Minibinder mutations against a Pseudonocardiaceae pyridoxamine 5′-phosphate oxidase

The starting design is an 87-residue minibinder with three helices, modelled against pyridoxamine 5′-phosphate oxidase from Pseudonocardiaceae. Every structure and binding outcome here is computed, not measured.

Target: MPEPMTVARQQEFLSEGTRTAVLVTLRASGRPHAVPIWYALDGEDVVMFTGADSVKGKAMRANPQVSVVVDDDQPPYAFVSVEGTAELSDDPAELRRCATLIAERYLPAEQAAQFVEYSARAGNILVRVKANHVIAQDRVAG

Starting design: DDDDDDDDDYKIQTKAKEIFLENKDKFLKKAKKKAKKKKSKKLTKKELLFIFFFKDFFNSVKKELGGPVNELDIAQVVLMILIKFFQ

A model of the two together, with the target as the first chain:
């Protein structure tokens, strides 16, 4: 009974609640690196932020191919898997705007504002994932 | 060289979870004490607990990991743990 999601359903799924993503990057060795990460949608793009000199930051700078996976581990199960290209930015205005989109998904307003100021500090980057291929299934089992 | 003892993301995840499990009751007790002293028209008691718990927890993880690890990455992991704990 699994069915592909429409684009509208994909955006609805990704915006619901406080889902987190797994970001997969490629190390220089070719070994994958995968970690949980907060995200938001900015139009059709998935946006995230991290330290520029983190393992994932360095990986994306060297090789921008990434995957972003968001799943619902409750019946009837669903997931969205985005294969895309990471565009990195250290522009403080862009960081603040997208950090606001992200933080407001997960935090009450006052804490979100503090986190946004923290995210705009030097040494942090915005990660914007441009989707190349999306696999998204609803009602995977049940 | 890019994936061994220098993997900051795995260090953050491991240390944050370790510190949380060892100290969550202490952090909560301290946060309750601080929240009881603080009066705020803008913030609920639950929000004050979250803030005070976050400050102690974040600082403990930052101290254990040291200077080269990015503070935003630490904060994100700490907050992911706290949101589930306070649900």
């Amino acid at each position: 009974m699994p069915e592909p999601m429409t684009v509208a359903r994909q955006q609805e799924f990704l915006s619901e609640g406080t889902r987190t993503a797994v970001l997969v990057t490629l190390r220089a060795s070719g070994r994958p690196h995968a970690v949980p990460i907060w995200y938001a949608l900015d139009g059709e793009d998935v946006v995230m932020f991290t330290g520029a000199d983190s393992v994932k930051g360095k990986a994306m700078r060297a090789n921008p191919q990434v995957s972003v996976v968001v799943d619902d581990d409750q019946p009837p199960y669903a997931f969205v898997s985005v294969e895309g290209t990471a565009e990195l930015s250290d522009d403080p205005a862009e960081l603040r705007r997208c950090a606001t989109l992200i933080a407001e998904r997960y935090l009450p307003a006052e804490q979100a504002a503090q986190f946004v100021e923290y995210s705009a500090r030097a040494g942090n980057i915005l990660v914007r994932v441009k989707a190349n291929h999306v696999i998204a299934q609803d009602r995977v089992a049940g | 060289d890019d994936d061994d003892d220098d993997d900051d993301d795995y260090k953050i995840q491991t240390k944050a979870k370790e510190i949380f499990l060892e100290n969550k009751d202490k952090f909560l007790k301290k946060a309750k004490k601080k929240a009881k002293k603080k009066k705020s028209k803008k913030l609920t008691k639950k929000e004050l607990l979250f803030i005070f718990f976050f400050k102690d927890f974040f600082n403990s993880v930052k101290k254990e990991l040291g200077g080269p690890v990015n503070e935003l990455d630490i904060a994100q992991v700490v907050l992911m743990i706290l949101i589930k704990f306070f649900q």

Binder helix 3 lies across the target's strands, from Trp38 to Phe49 and Thr50, and against its helical Phe115 and Tyr118. Helix 2 meets target Leu107 to Gln111, and the acidic N-terminal stretch reaches target Arg27, His33 and Lys56. Each trial mutates the template, meaning the best design so far.

1. The mutations are aspartate 7 to tryptophan, glutamine 76 to valine and isoleucine 83 to serine. Binder Asp7 pairs with target Arg27 and His33, Gln76 hydrogen-bonds to target Trp38's backbone, and Ile83 contacts target Trp38 and Tyr106. The variant is predicted to bind far less strongly. No reliable pose emerges, so the lost polar bonds are only a possible cause.

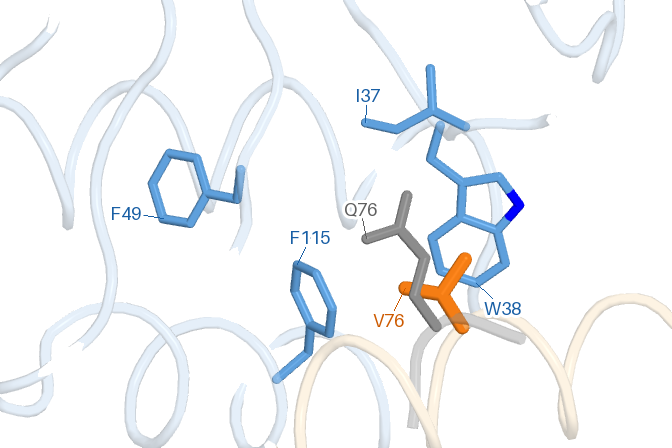
Glutamine 76 to valine near target Trp38 and Phe49, with the old side chain gray, the new one orange and target residues blue. Throughout, dashed lines are the polar contacts of just the one model drawn; the text follows the consensus of the predictions, so the two can differ.

2. Tyrosine 10 goes to lysine, glutamate 47 to aspartate and isoleucine 83 to valine. The old residues touch target Val35, Pro108, and Trp38 with Tyr106, respectively. Together these are a predicted improvement for binding, and all three enter the template. Binder Lys10 has no stable partner, Asp47 grazes target Pro108, Val83 keeps target Trp38, and Phe50 gains target Gln111. These mostly lighter contacts do not explain the gain.

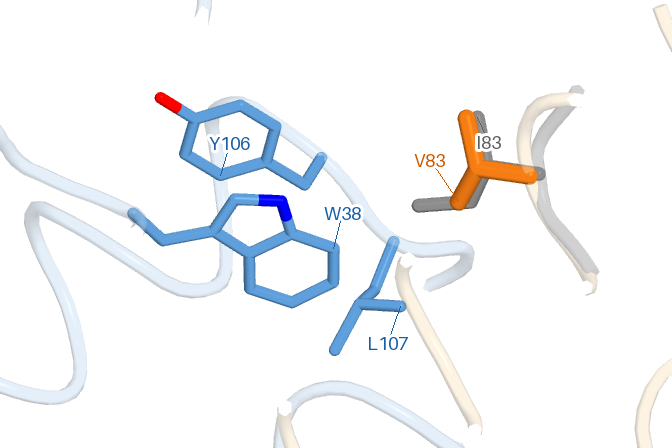
Isoleucine 83 to valine beside target Trp38, Tyr106 and Leu107.

3. This trial changes leucine 43 to arginine, phenylalanine 54 to asparagine and aspartate 73 to threonine. Binder Leu43 and Phe54 rest on target Glu110 and Gln111; Asp73 bonds to target Thr50, Gly51 and Lys56. Predicted affinity falls steeply relative to the template. The binder has no dependable placement. Threonine cannot form the salt bridge to target Lys56, which may contribute.

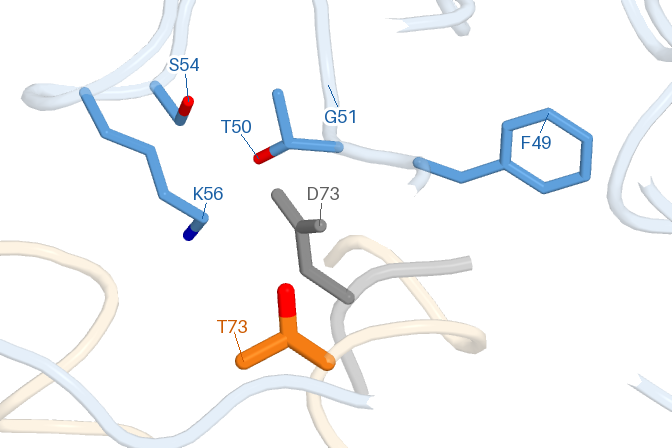
Aspartate 73 to threonine beside target Thr50, Gly51 and Lys56.

4. Phenylalanine 54 becomes asparagine, asparagine 70 serine and glutamine 76 tyrosine. The originals contact target Gln111, hydrogen-bond to target Asn124 and bond to target Trp38's backbone, respectively. Against the template, modelled binding is far inferior. The pose is unresolved, though a rigid ring might fit poorly where glutamine reaches the backbone.

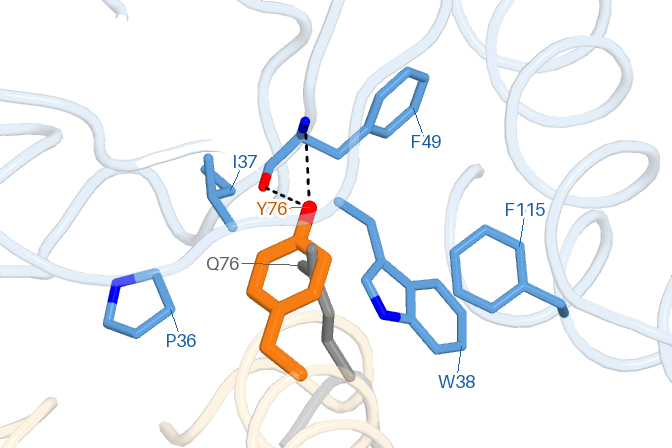
Glutamine 76 to tyrosine near target Ile37, Trp38 and Phe49.

5. The mutations are aspartate 4 to glutamate, aspartate 8 to serine and phenylalanine 58 to tyrosine. Binder Asp4 pairs with target Arg27 and Arg31, Asp8 bonds to target Val55's backbone, and Phe58 grazes target Tyr118. The predicted result for binding is a loss. Binder Tyr58 settles against target Tyr118, but Glu4 keeps only target Arg31 and Ser8 loses the backbone bond. Weaker N-terminal attachment may be responsible.

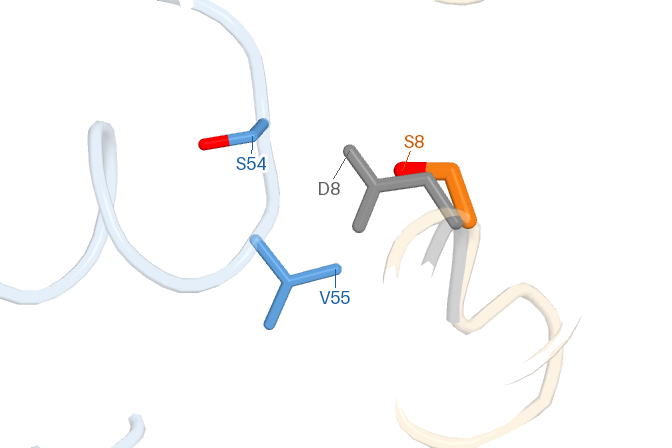
Aspartate 8 to serine beside target Ser54 and Val55.

6. Leucine 43 goes to valine, glutamate 71 to methionine and leucine 79 to proline. Binder Leu43 touches target Glu110, Glu71 pairs with target Arg121, and Leu79 lies among target Trp38, Leu107, Gln111 and Phe115. This variant is expected to bind much more weakly. No trustworthy pose results; proline may disrupt helix 3, and methionine cannot keep the salt bridge.

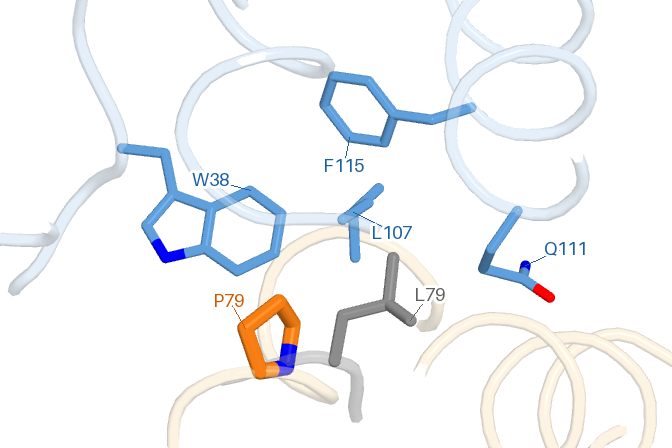
Leucine 79 to proline near target Trp38, Leu107 and Phe115, with the variant laid onto the template's pose.

7. Helix 3 takes leucine 72 to lysine, leucine 79 to isoleucine and methionine 80 to tyrosine. Binder Leu72 sits among target Phe49, Phe115 and Tyr118, while Leu79 and Met80 both contact target Trp38. The set is a large predicted setback for binding. Its pose is uncertain, but burying lysine's charge among aromatic rings is plausibly costly.

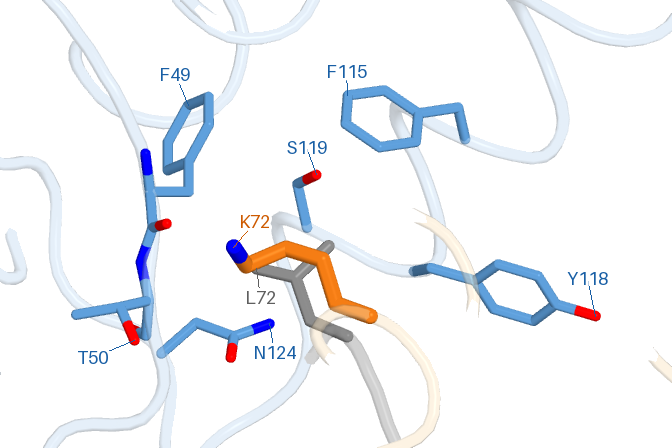
Leucine 72 to lysine among target Phe49, Phe115 and Tyr118.

8. Leucine 43 becomes arginine, lysine 55 isoleucine and glutamine 76 asparagine. Binder Leu43 touches target Glu110, Lys55 has no regular partner, and Gln76 bonds to target Trp38's backbone. Computed affinity drops sharply. Asn76 keeps that bond and Arg43 pairs with target Glu110, but binder Asp9 and Glu71 lose their bonds to target His33 and Arg121. The shorter amide may pull helix 3 out of position.

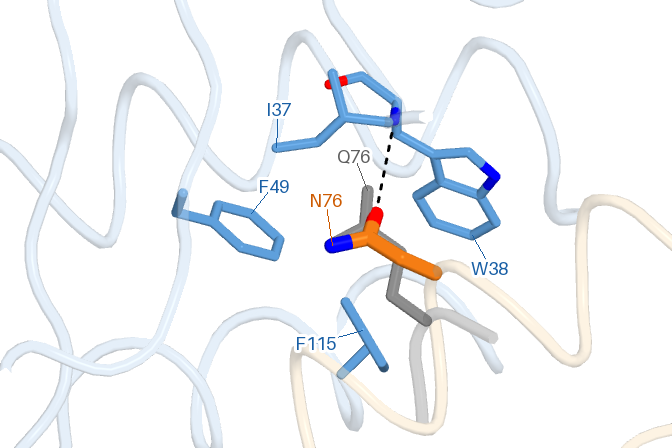
Glutamine 76 to asparagine beside target Ile37 and Trp38.

9. This trial changes leucine 43 to tyrosine, phenylalanine 54 to methionine and aspartate 73 to serine. The originals meet target Glu110, Gln111 and the Thr50, Gly51 and Lys56 cluster, respectively. Predicted binding is far inferior to the template's. Binder Tyr43 hydrogen-bonds to target Glu110 and Met54 keeps target Gln111, but Ser73 merely brushes target Gly51. Losing the aspartate's polar network is the likeliest cause.

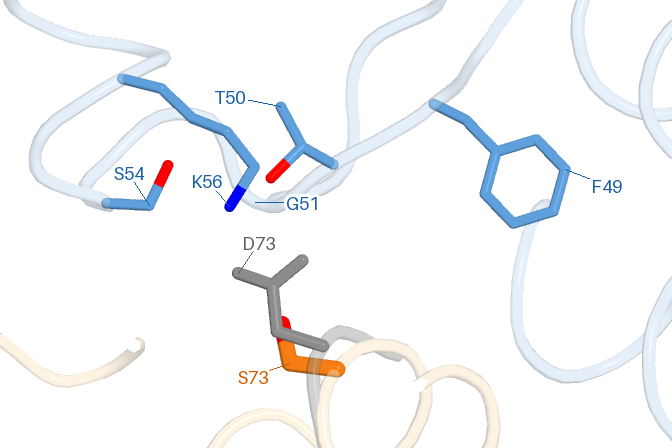
Aspartate 73 to serine near target Thr50, Gly51 and Lys56.

10. The mutations are aspartate 7 to tyrosine, glutamine 13 to isoleucine and phenylalanine 50 to tryptophan. Binder Asp7 bonds to target Arg27 and His33, Gln13 skims target Val35 and Pro36, and Phe50 contacts target Leu107 and Gln111. The computed result is a heavy loss of binding. Binder Tyr7 and Ile13 find no lasting partners, and Trp50 keeps only target Leu107. The missing charge at 7 may matter.

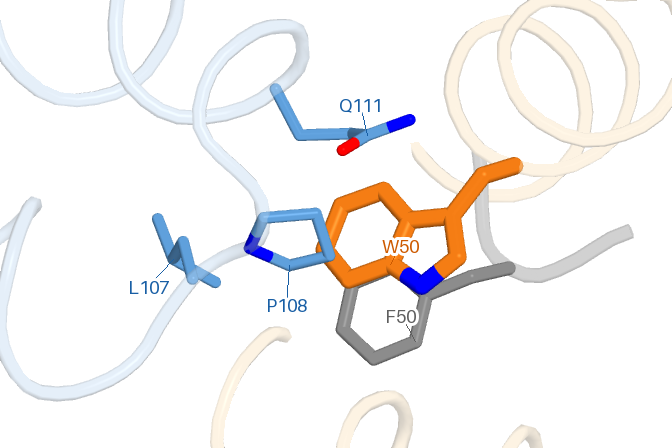
Phenylalanine 50 to tryptophan near target Leu107, Pro108 and Gln111.

11. Aspartate 7 goes to tyrosine, glutamine 13 to valine and leucine 79 to tyrosine. Binder Asp7 and Gln13 sit as just described, and Leu79 contacts target Trp38, Leu107, Gln111 and Phe115. The variant is predicted to bind far less strongly. Binder Tyr7 is again unpartnered, while Tyr79 trades target Gln111 and Phe115 for Tyr106. Either the lost salt bridge or the added bulk could be responsible.

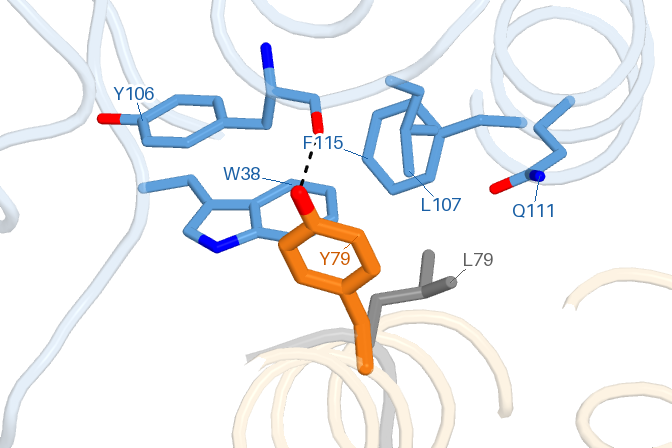
Leucine 79 to tyrosine among target Trp38, Tyr106 and Leu107.

12. Isoleucine 51 becomes serine, leucine 72 alanine and leucine 79 asparagine. Binder Ile51 touches target Glu110, and the leucines flank target Phe115. The combination is a predicted improvement for binding and becomes the template. Binder Ser51 grazes target Gln111, Ala72 keeps target Phe49 and Tyr118, Asn79 keeps target Trp38 and Leu107, and Gln76 gains target Phe115. Trimming this face may let helix 3 seat better.

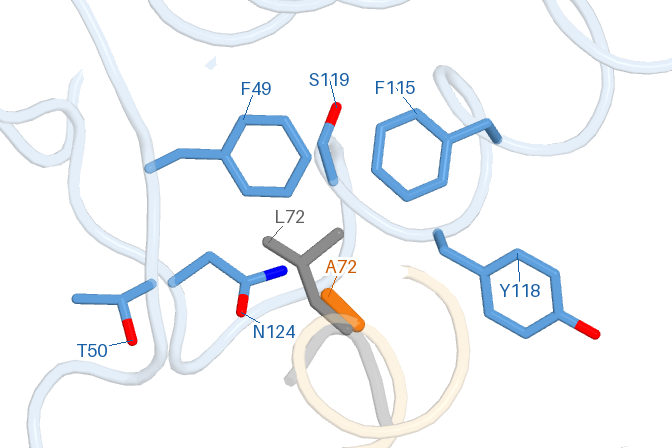
Leucine 72 to alanine among target Phe49, Phe115 and Tyr118.

13. The mutations are aspartate 9 to asparagine, asparagine 70 to threonine and methionine 80 to isoleucine. Binder Asp9 bonds to target His33 and Lys56, Asn70 bonds to target Asn124, and Met80 covers target Ile37 and Trp38. Predicted affinity falls a long way. Those bonds disappear, Ile80 keeps only target Trp38, and binder Asp73 also loses target Lys56. The combined polar losses probably contribute.

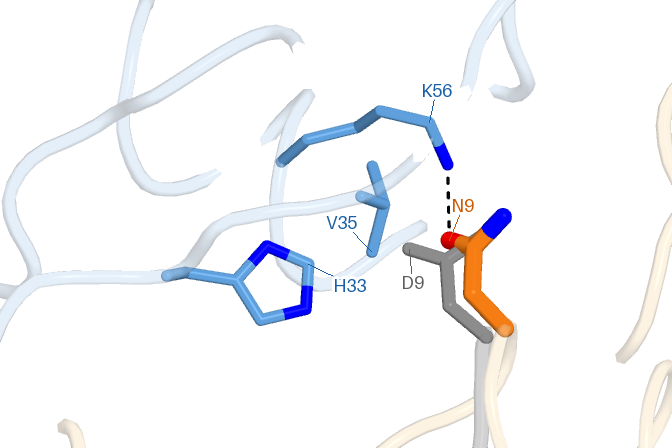
Aspartate 9 to asparagine near target His33, Val35 and Lys56.

14. Aspartate 8 goes to tyrosine, aspartate 47 to glutamate and serine 51 to valine. Binder Asp8 bonds to target Val55's backbone; Asp47 and Ser51 lightly touch target Gln111. Modelled binding is inferior to the template's. Binder Glu47 rests on target Pro108, Tyr8 and Val51 make only glancing contacts, and Asp9 shifts from target His33 to Val55. The contacts point to no clear cause.

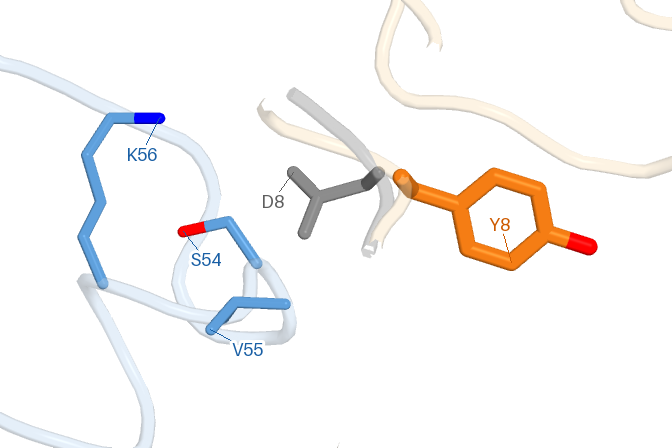
Aspartate 8 to tyrosine near target Ser54, Val55 and Lys56.

15. Threonine 14 becomes serine, aspartate 47 glutamate and alanine 72 phenylalanine. Binder Thr14 has no consistent partner, Asp47 skims target Pro108 and Gln111, and Ala72 contacts target Phe49 and Tyr118. The predicted result is a large loss of binding. Binder Phe72 additionally reaches target Ala99 and Phe115, but Asp73 no longer rests against target Thr50. The ring may wedge the helix away.

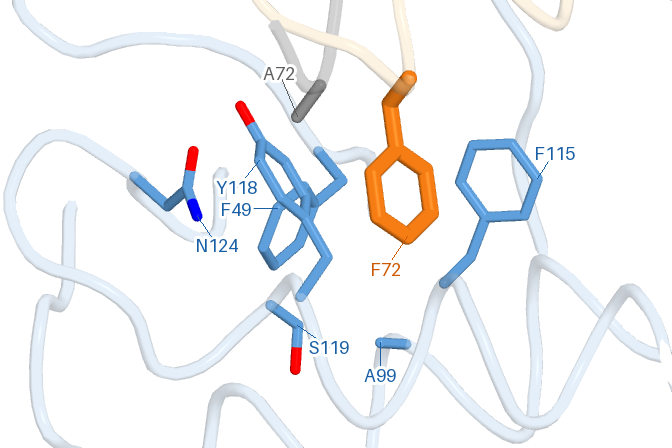
Alanine 72 to phenylalanine among target Phe49, Ala99, Phe115 and Tyr118.

16. This trial changes aspartate 2 to serine, phenylalanine 50 to arginine and alanine 72 to leucine. Binder Asp2 has no stable contact, Phe50 meets target Leu107 and Gln111, and Ala72 meets target Phe49 and Tyr118. The variant is predicted to bind less strongly. Binder Arg50 hydrogen-bonds to target Gln111 but leaves Leu107, and Leu72 regains its broad contacts. This fits a preference for alanine at 72, without isolating it.

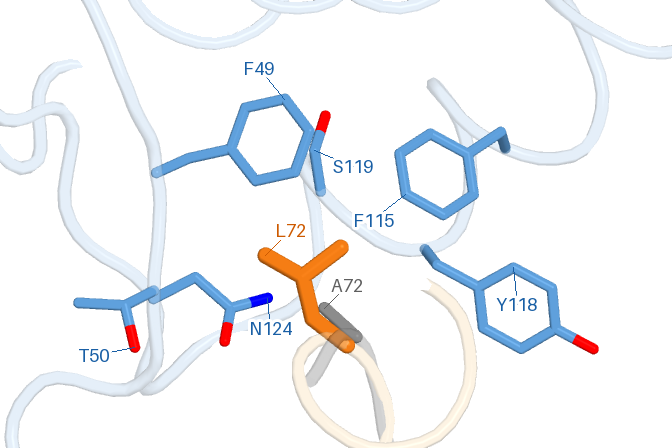
Alanine 72 to leucine among target Phe49, Thr50, Phe115 and Tyr118.

17. Serine 51 goes to threonine, alanine 72 to glycine and aspartate 73 to valine. The originals graze target Gln111, contact target Phe49 and Tyr118, and bond to target Thr50, Gly51 and Lys56, respectively. These are a severe predicted setback for binding. Binder Thr51 hydrogen-bonds to target Gln111, but Gly72 makes little contact and Val73 forms no polar bonds. Glycine may also loosen the helix.

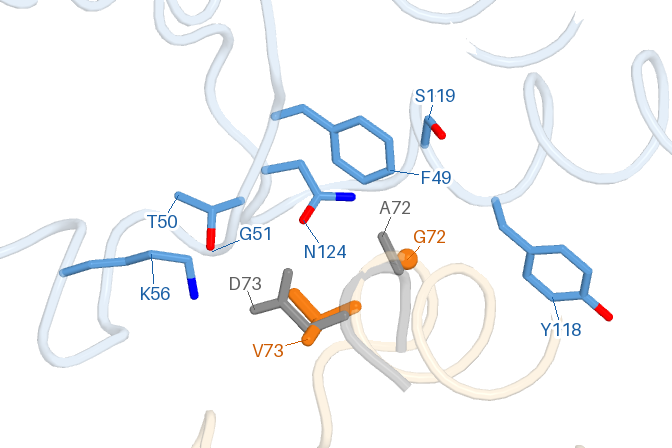
Aspartate 73 to valine and alanine 72 to glycine near target Phe49, Thr50, Lys56 and Tyr118.

18. Aspartate 8 becomes threonine, asparagine 70 glutamate and glutamine 76 phenylalanine. The old side chains hydrogen-bond to target Val55's backbone, Asn124 and Trp38's backbone, respectively. Computed affinity falls far below the template's. No credible pose is found, though a ring at 76 may again be hard to accommodate.

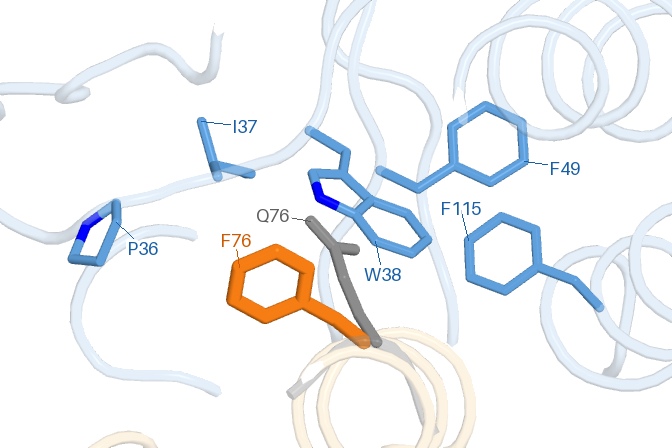
Glutamine 76 to phenylalanine near target Trp38, Phe49 and Phe115.

19. The mutations are aspartate 8 to valine, leucine 43 to arginine and glutamine 76 to methionine. Binder Asp8 and Gln76 bond to the backbone of target Val55 and Trp38, and Leu43 touches target Glu110. Predicted binding is about indistinguishable from the template's, which stays in place. Binder Arg43 pairs with target Glu110, and Met76 contacts target Ile37, Trp38, Phe49 and Phe115. These gains may offset the lost backbone bonds and binder Asp73's lost salt bridge.

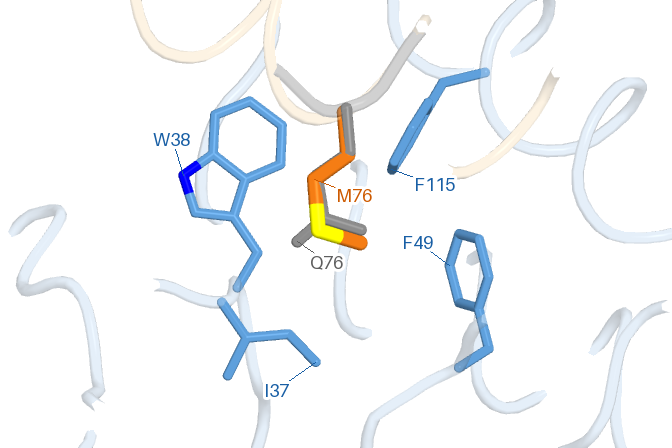
Glutamine 76 to methionine among target Ile37, Trp38, Phe49 and Phe115.

The best design comes from trial 12 and carries Lys10, Asp47, Ser51, Ala72, Asn79 and Val83. It is predicted to bind far better than the start, with a confidently modelled interface.

Final design: DDDDDDDDDKKIQTKAKEIFLENKDKFLKKAKKKAKKKKSKKLTKKDLLFSFFFKDFFNSVKKELGGPVNEADIAQVVNMILVKFFQ

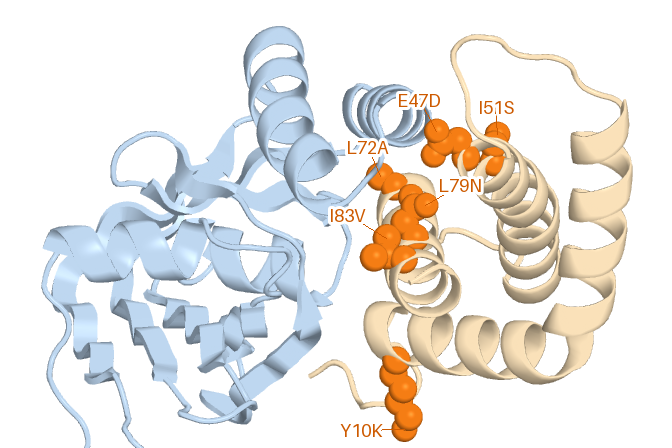
The final complex, with the target pale blue, the binder pale orange and side chains that differ from the start as orange spheres.

Because mutations come in groups, each position's preference is an inference. The predictions favor an interface carried by binder helix 3, with Asp73 bonding to target Thr50, Gly51 and Lys56, and Asn70 to target Asn124. Position 76 suits a long, flexible side chain beside target Trp38, glutamine or possibly methionine. Alanine suits 72, against target Phe49 and Tyr118, while Asn79, Met80 and Val83 cover target Trp38.

Around that core, the predictions favor binder Asp7 and Asp9 facing target Arg27, His33 and Lys56, and Phe50 against target Leu107. They disfavor neutralizing 7, 9 or 73, aromatic rings at 72, 76, 79 or 80, lysine or glycine at 72, and proline within helix 3. Extra contact alone does not reliably improve predicted binding.